# A minibinder against a Bacillota TIGR00725 family protein

The binder covered a largely helical surface of a TIGR00725 family protein from Bacillota, where exposed hydrophobic side chains lay beside loops carrying charged residues. All structures and binding effects here were computed and would need experiments to confirm them.

Target sequence: MIRIGIIGQSGELPLEIRELALALGKEIARRGCVLLSGGTNGIMEYASKGAKEENGIVVGILPGDTRDKGNSYIDIPITTGLSFDYRSLILVHSSDALIMIGGGNGTLGELSAAYLNRKPVVVLEPSGGWAGKIRSVAYEETYLDERKSIKLEYAQSVQEALDIALSRIDIEDVK

Starting binder, 81 residues: SLALYNEVLSKAANAQTKEEAEDLLAALQAYIDEIEDPDFKEYMQDNLDLLRGVAKRGTPESIEFVKGLAEYMANPIREHQ

The two are predicted to dock like this:
């Protein structure tokens, strides 16, 4: 079963971004994929809700040693006992591909981790936040730095984001 | 250390130029140099190296990226986002 990680900001979201996160979660579930996230609020919560509405499987990679920070839509809470940085590495390495939606400064840490570890990442540009700005910061619009660890991919819709993400997964490594 | 963390936060809040962003990254280097876990230190160093490349571009967006990620990397309370 393919594991799609989502990265995006915590906290309160504009209505458009809530709806987009919800739609992303629904599409992940409709594609038969597992949704992975940091398991807290904001983007993570709305995407998890969308996946549950479509009877999807939701895994939360939680910081610390309790479920108290986890949103209500997690089927499998992984209480890592780790700080956010170590937890974010677990999310990145456990994902077959990641989709970036919205994003604050914490999302940049997860984006960087995915890039440096050569994980496929699709940036959902209409979601705004850092996702809307990455192209303008990226070297040659496609790499975070001159090392060219992996090409960032950009999508203009939830369906396109999943199409790209699934096309970039090495099926041999998933088995 | 707390002193190194506070220095990074102060520089991140105030940096607006390429030179100030590079100065912020020097402070972040000092913070990373104190990390004892060699695997975590290596991961943090890889991120710092990425930020140095971004800072060289010198654009306002690049400086904001550097500030945001540097602050996140140094923040011991970021799990309370």
């Amino acid at each position: 079963m393919i594991r799609i990680g989502i990265i995006g900001q915590s906290g309160e979201l504009p209505l458009e971004i809530r709806e987009l996160a919800l739609a992303l979660g629904k599409e992940i579930a409709r594609r038969g994929c597992v949704l992975l996230s940091g398991g807290t609020n904001g983007i993570m919560e709305y995407a998890s809700k969308g996946a549950k509405e479509e009877n999807g499987i939701v895994v939360g990679i939680l910081p610390g040693d309790t479920r108290d920070k986890g949103n209500s839509y997690i089927d499998i809470p992984i209480t890592t006992g780790l700080s956010f940085d170590y937890r974010s590495l677990i999310l990145v390495h456990s994902s077959d591909a990641l989709i970036m939606i919205g994003g604050g400064n914490g999302t940049l840490g997860e984006l960087s981790a995915a890039y440096l570890n050569r994980k496929p990442v699709v940036v959902l540009e209409p979601s705004g936040g850092w996702a809307g700005k990455i192209r303008s910061v990226a070297y040659e619009e496609t790499y975070l730095d001159e090392r060219k660890s992996i090409k960032l991919e950009y999508a203009q819709s939830v369906q396109e984001a999943l199409d790209i993400a699934l096309s970039r997964i090495d099926i041999e490594d998933v088995k | 250390s707390l002193a190194l963390y506070n220095e990074v936060l102060s520089k991140a809040a105030n940096a607006q130029t390429k030179e100030e962003a590079e100065d912020l990254l020097a402070a972040l280097q000092a913070y990373i140099d104190e990390i004892e876990d060699p695997d975590f230190k290596e991961y943090m160093q890889d991120n710092l190296d990425l930020l140095r490349g971004v800072a060289k571009r010198g654009t306002p967006e690049s400086i904001e990226f550097v500030k945001g990620l540097a602050e996140y990397m140094a923040n011991p309370i970021r799990e309370h986002q």

Each mutant was made from the running best, initially this design, and compared with it. All substitutions were in the binder.

## Leucine 50 to arginine, tyrosine 72 to leucine

After these substitutions, predicted affinity was far lower. Leu50, in the binder's third helix, had packed against target Tyr115, Leu116, Leu144 and Asp145, while Tyr72, in the fourth, lay over target Gly106 and Gly109. The mutant could not be placed reliably, so its contacts were unknown.

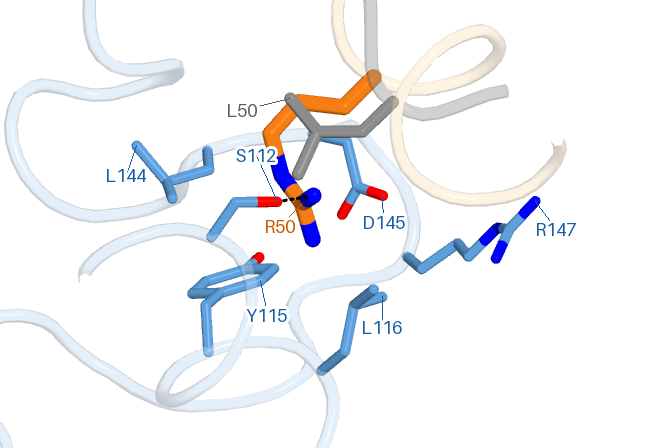
Leucine 50 to arginine near target Tyr115, Leu116 and Leu144, with the old side chain gray, the new orange and target residues blue. Here and below, any dashes link polar atoms that lie close in one sampled model; some don't hold up in repeat predictions, and the text doesn't count them.

## Leucine 50 to histidine, glutamate 79 to histidine

What the two histidines did was greatly reduce modelled binding. His50 hydrogen-bonded to target Ser112 but left Tyr115 and Leu116. Position 79, in the binder's fifth helix, traded packing on target Phe84 for a hydrogen bond to Asp85. The polar gains apparently could not repay the lost packing.

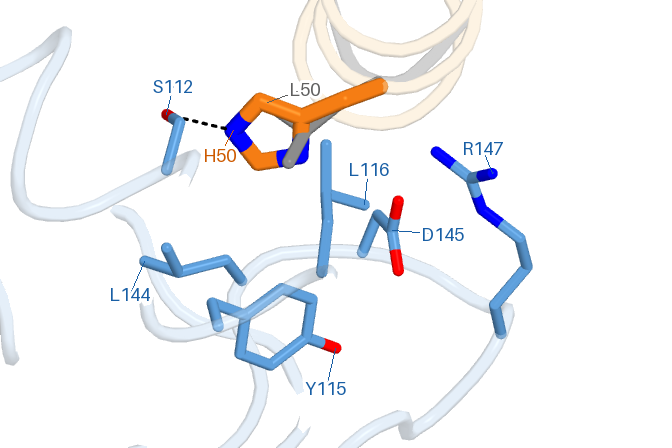
Leucine 50 to histidine near target Ser112, Tyr115 and Leu116.

## Aspartate 37 to leucine, phenylalanine 65 to histidine

Given these substitutions, the binder was expected to bind far worse. Loop residue 37 exchanged its hydrogen bond to target Tyr86 for packing. In the fourth helix, His65 kept target Leu108, Trp130 and Val137 but lost Ile134 and Leu144. A smaller, polar ring probably suited that hydrophobic patch poorly.

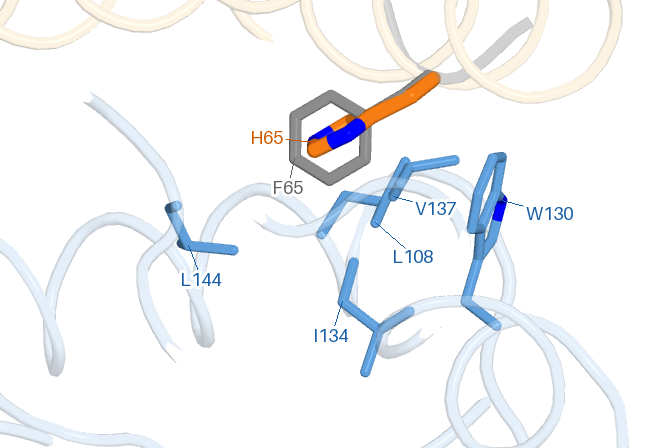
Phenylalanine 65 to histidine near target Leu108, Trp130 and Ile134.

## Leucine 50 to asparagine, glycine 68 to alanine

Relative to the running best, this pair made the predicted interaction much weaker. No dependable bound structure emerged. Asn50 brought an amide to a mostly nonpolar site, and Ala68 added bulk where glycine had grazed target Asn105 and Leu108. Either could have been responsible.

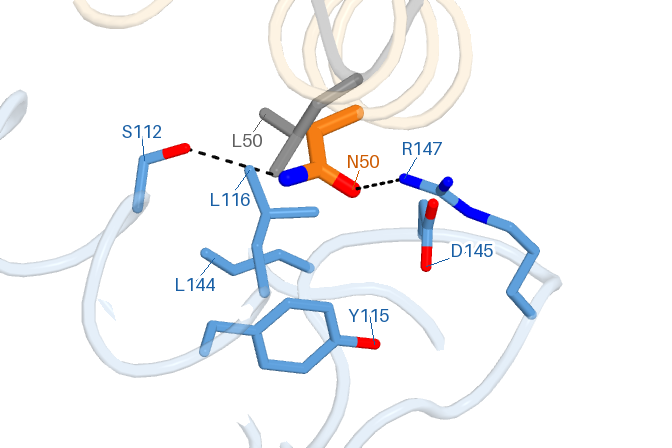
Leucine 50 to asparagine near target Tyr115, Leu116 and Leu144.

## Tyrosine 43 to valine, glutamate 79 to arginine

After both substitutions, computed affinity was about the same. Val43, in the third helix, kept target Leu89 but lost Ala113, and Arg79 left target Phe84, only brushing Ser83 and Asp85. Neither lost contact seemed essential.

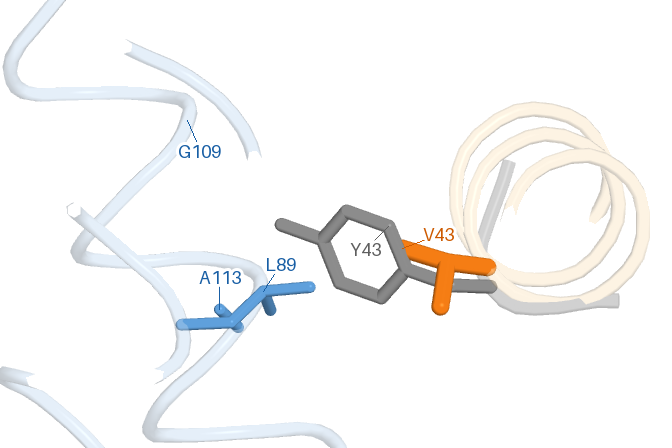
Tyrosine 43 to valine near target Leu89 and Ala113.

## Leucine 50 to valine, glutamate 79 to aspartate

Shortening these side chains reduced predicted binding. Val50 still met target Leu116 and Leu144 but not Tyr115 or Asp145, and Asp79 scarcely reached target Phe84. Valine may have been too short to fill the site.

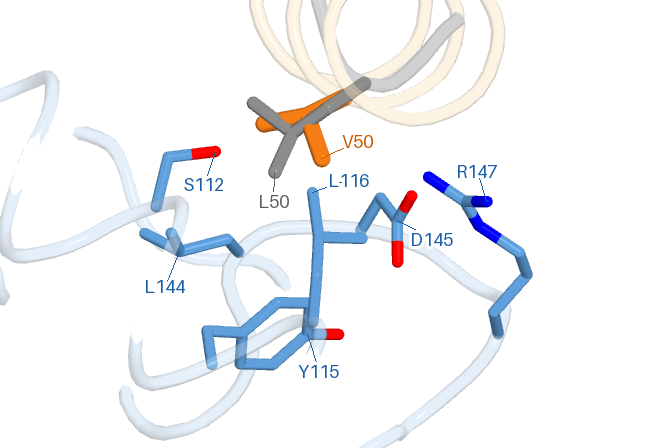
Leucine 50 to valine near target Tyr115, Leu116 and Leu144.

## Tyrosine 43 to leucine, leucine 50 to methionine

With these substitutions, the binder was expected to bind about as before. Leu43 retained only target Leu89, and Met50 only target Leu144 and Asp145. Since methionine, like histidine, lost target Tyr115 and Leu116, a long nonpolar side chain perhaps mattered more than those particular contacts.

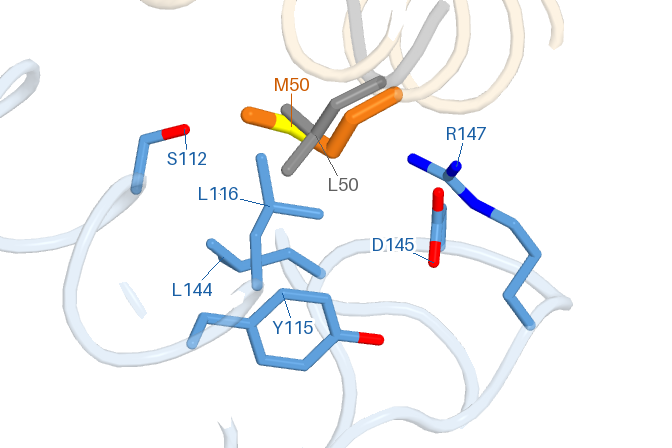
Leucine 50 to methionine near target Leu116, Leu144 and Asp145.

## Glutamate 61 to histidine, glutamate 79 to glutamine

This pair made the modelled interaction neither stronger nor weaker. Glu61, in the fourth helix, had hardly engaged the target, whereas His61 packed against target Lys133 and hydrogen-bonded to Ser136. Gln79 left target Phe84. The new contacts brought no evident net benefit.

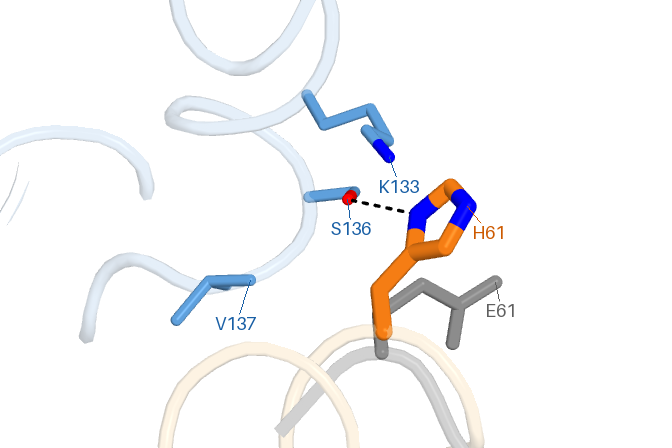
Glutamate 61 to histidine near target Lys133 and Ser136.

## Leucine 50 to lysine, glycine 68 to asparagine

After these substitutions, predicted affinity fell steeply, and the binder's placement was uncertain. Lys50 may have put a charge against target Leu116 and Leu144, or Asn68 may have crowded target Asn105 and Leu108.

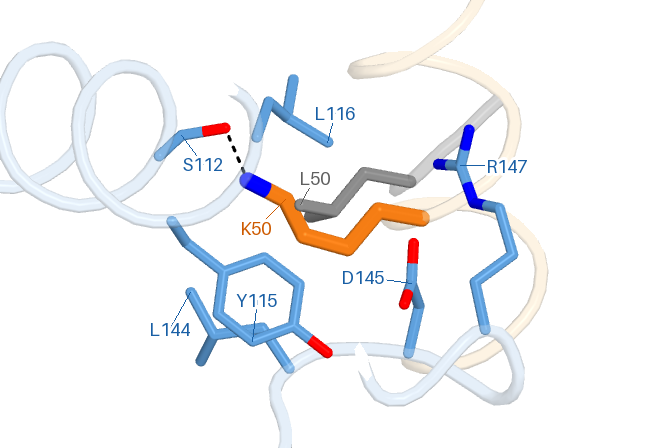
Leucine 50 to lysine near target Leu116, Leu144 and Asp145.

## Phenylalanine 40 to alanine, phenylalanine 65 to tyrosine

Together, these substitutions left computed binding essentially as it was. Ala40, in the third helix, still touched target Tyr86. Tyr65 lost target Leu144 but, unlike histidine, kept Ile134 along with Leu108, Trp130 and Val137, suggesting that a six-membered ring fitted this patch. The starting design remained the running best.

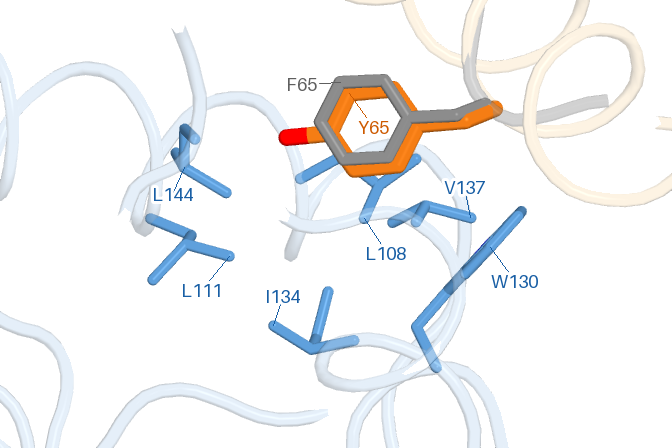
Phenylalanine 65 to tyrosine near target Leu108, Trp130 and Ile134.

## Glycine 53 to serine, glutamate 79 to alanine

Given this pair, the binder was predicted to bind better. Gly53, in the third helix, had made no lasting contact, but serine packed against target Asp145 and hydrogen-bonded to Glu146. Ala79 moved from target Phe84 to Asn105 and formed a backbone-to-backbone hydrogen bond with Gly106. Binder Glu71 also reached target Asn105, and binder Tyr72 and Pro76 met target Asp85.

The serine hydroxyl suited the acidic loop, and the small alanine may have let the backbone approach, though their contributions were not separated. This mutant became the running best.

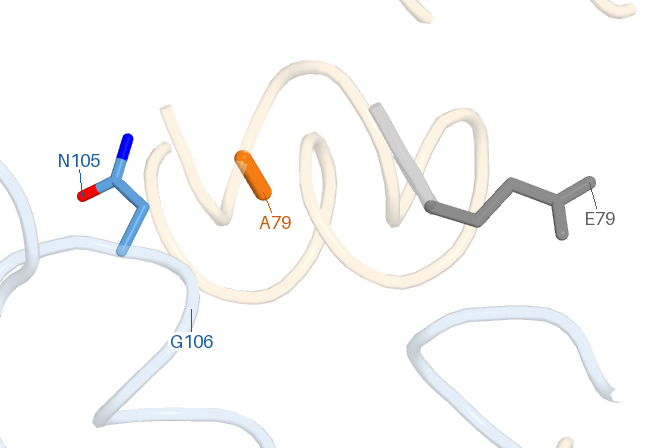
Glutamate 79 to alanine near target Asn105 and Gly106, with the old binder laid onto the new pose.

## Tyrosine 43 to phenylalanine, serine 62 to alanine

Relative to the new running best, removing these hydroxyls hardly altered the predicted interaction. Phe43 kept target Leu89 and Ala113, and position 62, in the fourth helix, still only skimmed target Val137. Binder Ala79 lost its new contacts, so they may have been dispensable.

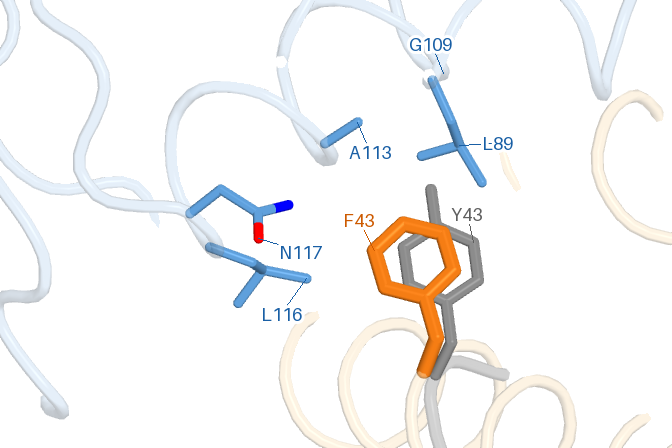
Tyrosine 43 to phenylalanine near target Leu89 and Ala113.

## Phenylalanine 40 to tryptophan, serine 62 to glutamine

After both substitutions, modelled affinity was higher. Trp40 extended the packing from target Tyr86 to Asp85 and Leu89. Gln62 packed against target Val137 and hydrogen-bonded to its backbone, while binder Glu61 gained a hydrogen bond to target Ser136. The larger side chains probably reached surface their predecessors could not, and either might have driven the gain. Both were carried forward.

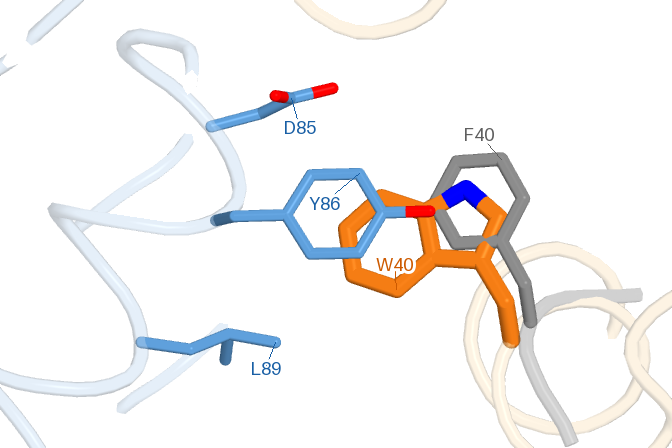
Phenylalanine 40 to tryptophan near target Asp85, Tyr86 and Leu89.

## Aspartate 46 to proline, glutamate 64 to leucine

What this pair did was sharply reduce predicted binding. Pro46 kept a backbone hydrogen bond to target Arg147 but lost aspartate's salt bridge to it and the packing on Leu116. Leu64, in the fourth helix, touched target Trp130 as glutamate had. Proline may also have distorted the third helix, where binder Trp40 lost target Leu89.

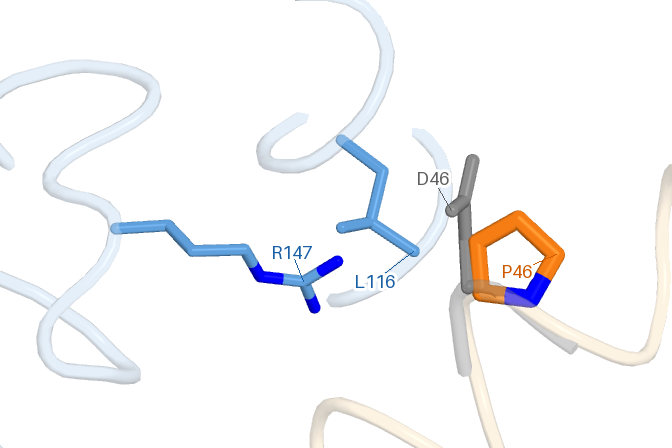
Aspartate 46 to proline near target Leu116 and Arg147.

## Tyrosine 43 to histidine, asparagine 47 to threonine

With these substitutions, the binder was expected to bind much as before. His43 preserved packing on target Leu89 and Ala113. Nearby, Thr47 lost asparagine's hydrogen bond to target Ser112, which therefore seemed unnecessary.

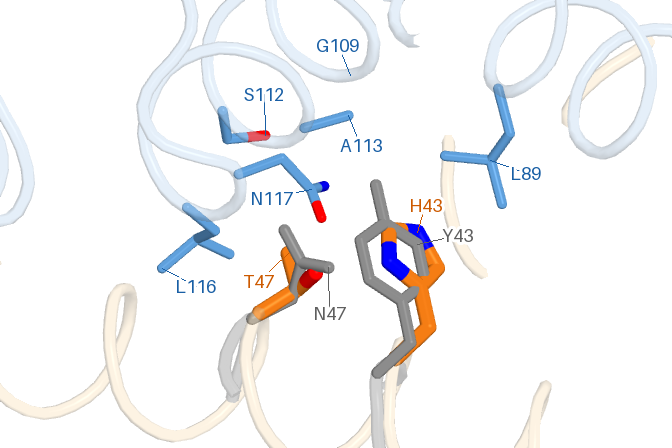
Tyrosine 43 to histidine and asparagine 47 to threonine near target Leu89, Ser112 and Ala113.

## Tyrosine 43 to leucine, glutamate 61 to alanine

Relative to the running best, this pair weakened the computed interaction. Leu43 lost target Ala113, and Ala61 could not hydrogen-bond to target Ser136. Leu43 had been tolerated earlier, which pointed toward position 61, although the rest of the binder had differed then.

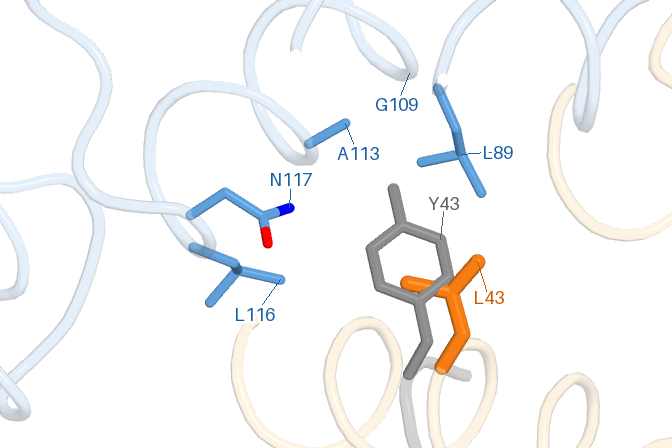
Tyrosine 43 to leucine near target Leu89 and Ala113.

## The best design

The best design carried phenylalanine 40 to tryptophan, glycine 53 to serine, serine 62 to glutamine and glutamate 79 to alanine. It was predicted to bind better than the start, with a confidently modelled interface.

Final sequence: SLALYNEVLSKAANAQTKEEAEDLLAALQAYIDEIEDPDWKEYMQDNLDLLRSVAKRGTPEQIEFVKGLAEYMANPIRAHQ

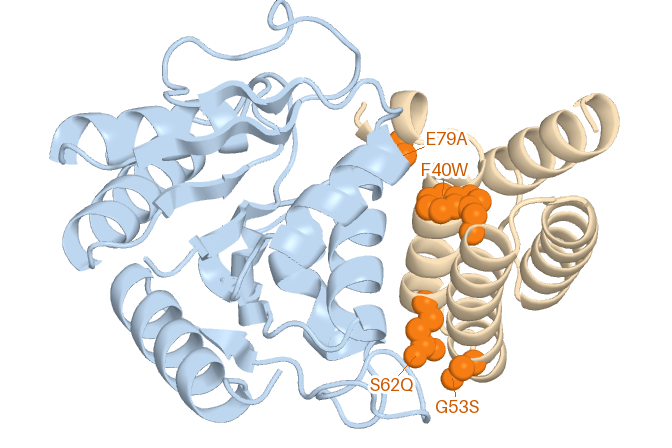
The final complex, with the target pale blue, the binder pale orange and side chains differing from the start as orange spheres.

## What the target favored

The predictions favored two hydrophobic binder anchors: leucine or methionine at 50, by target Leu144, and phenylalanine or tyrosine at 65, against target Leu108, Trp130 and Ile134. Around them, they favored tryptophan at 40 over target Tyr86 and Leu89, a small residue at 79, and polar side chains at 46, 53, 61 and 62, facing target Arg147, Glu146, Ser136 and the Val137 backbone respectively. Binder position 43 accepted varied side chains.

The predictions disfavored polar, charged or shorter residues at binder position 50, histidine at 65 and proline at 46. Replacing binder Gly68 or Tyr72 was tested only alongside damaging-looking changes at 50, so their roles stayed open. Because substitutions always came in pairs, each single-position preference remained an inference.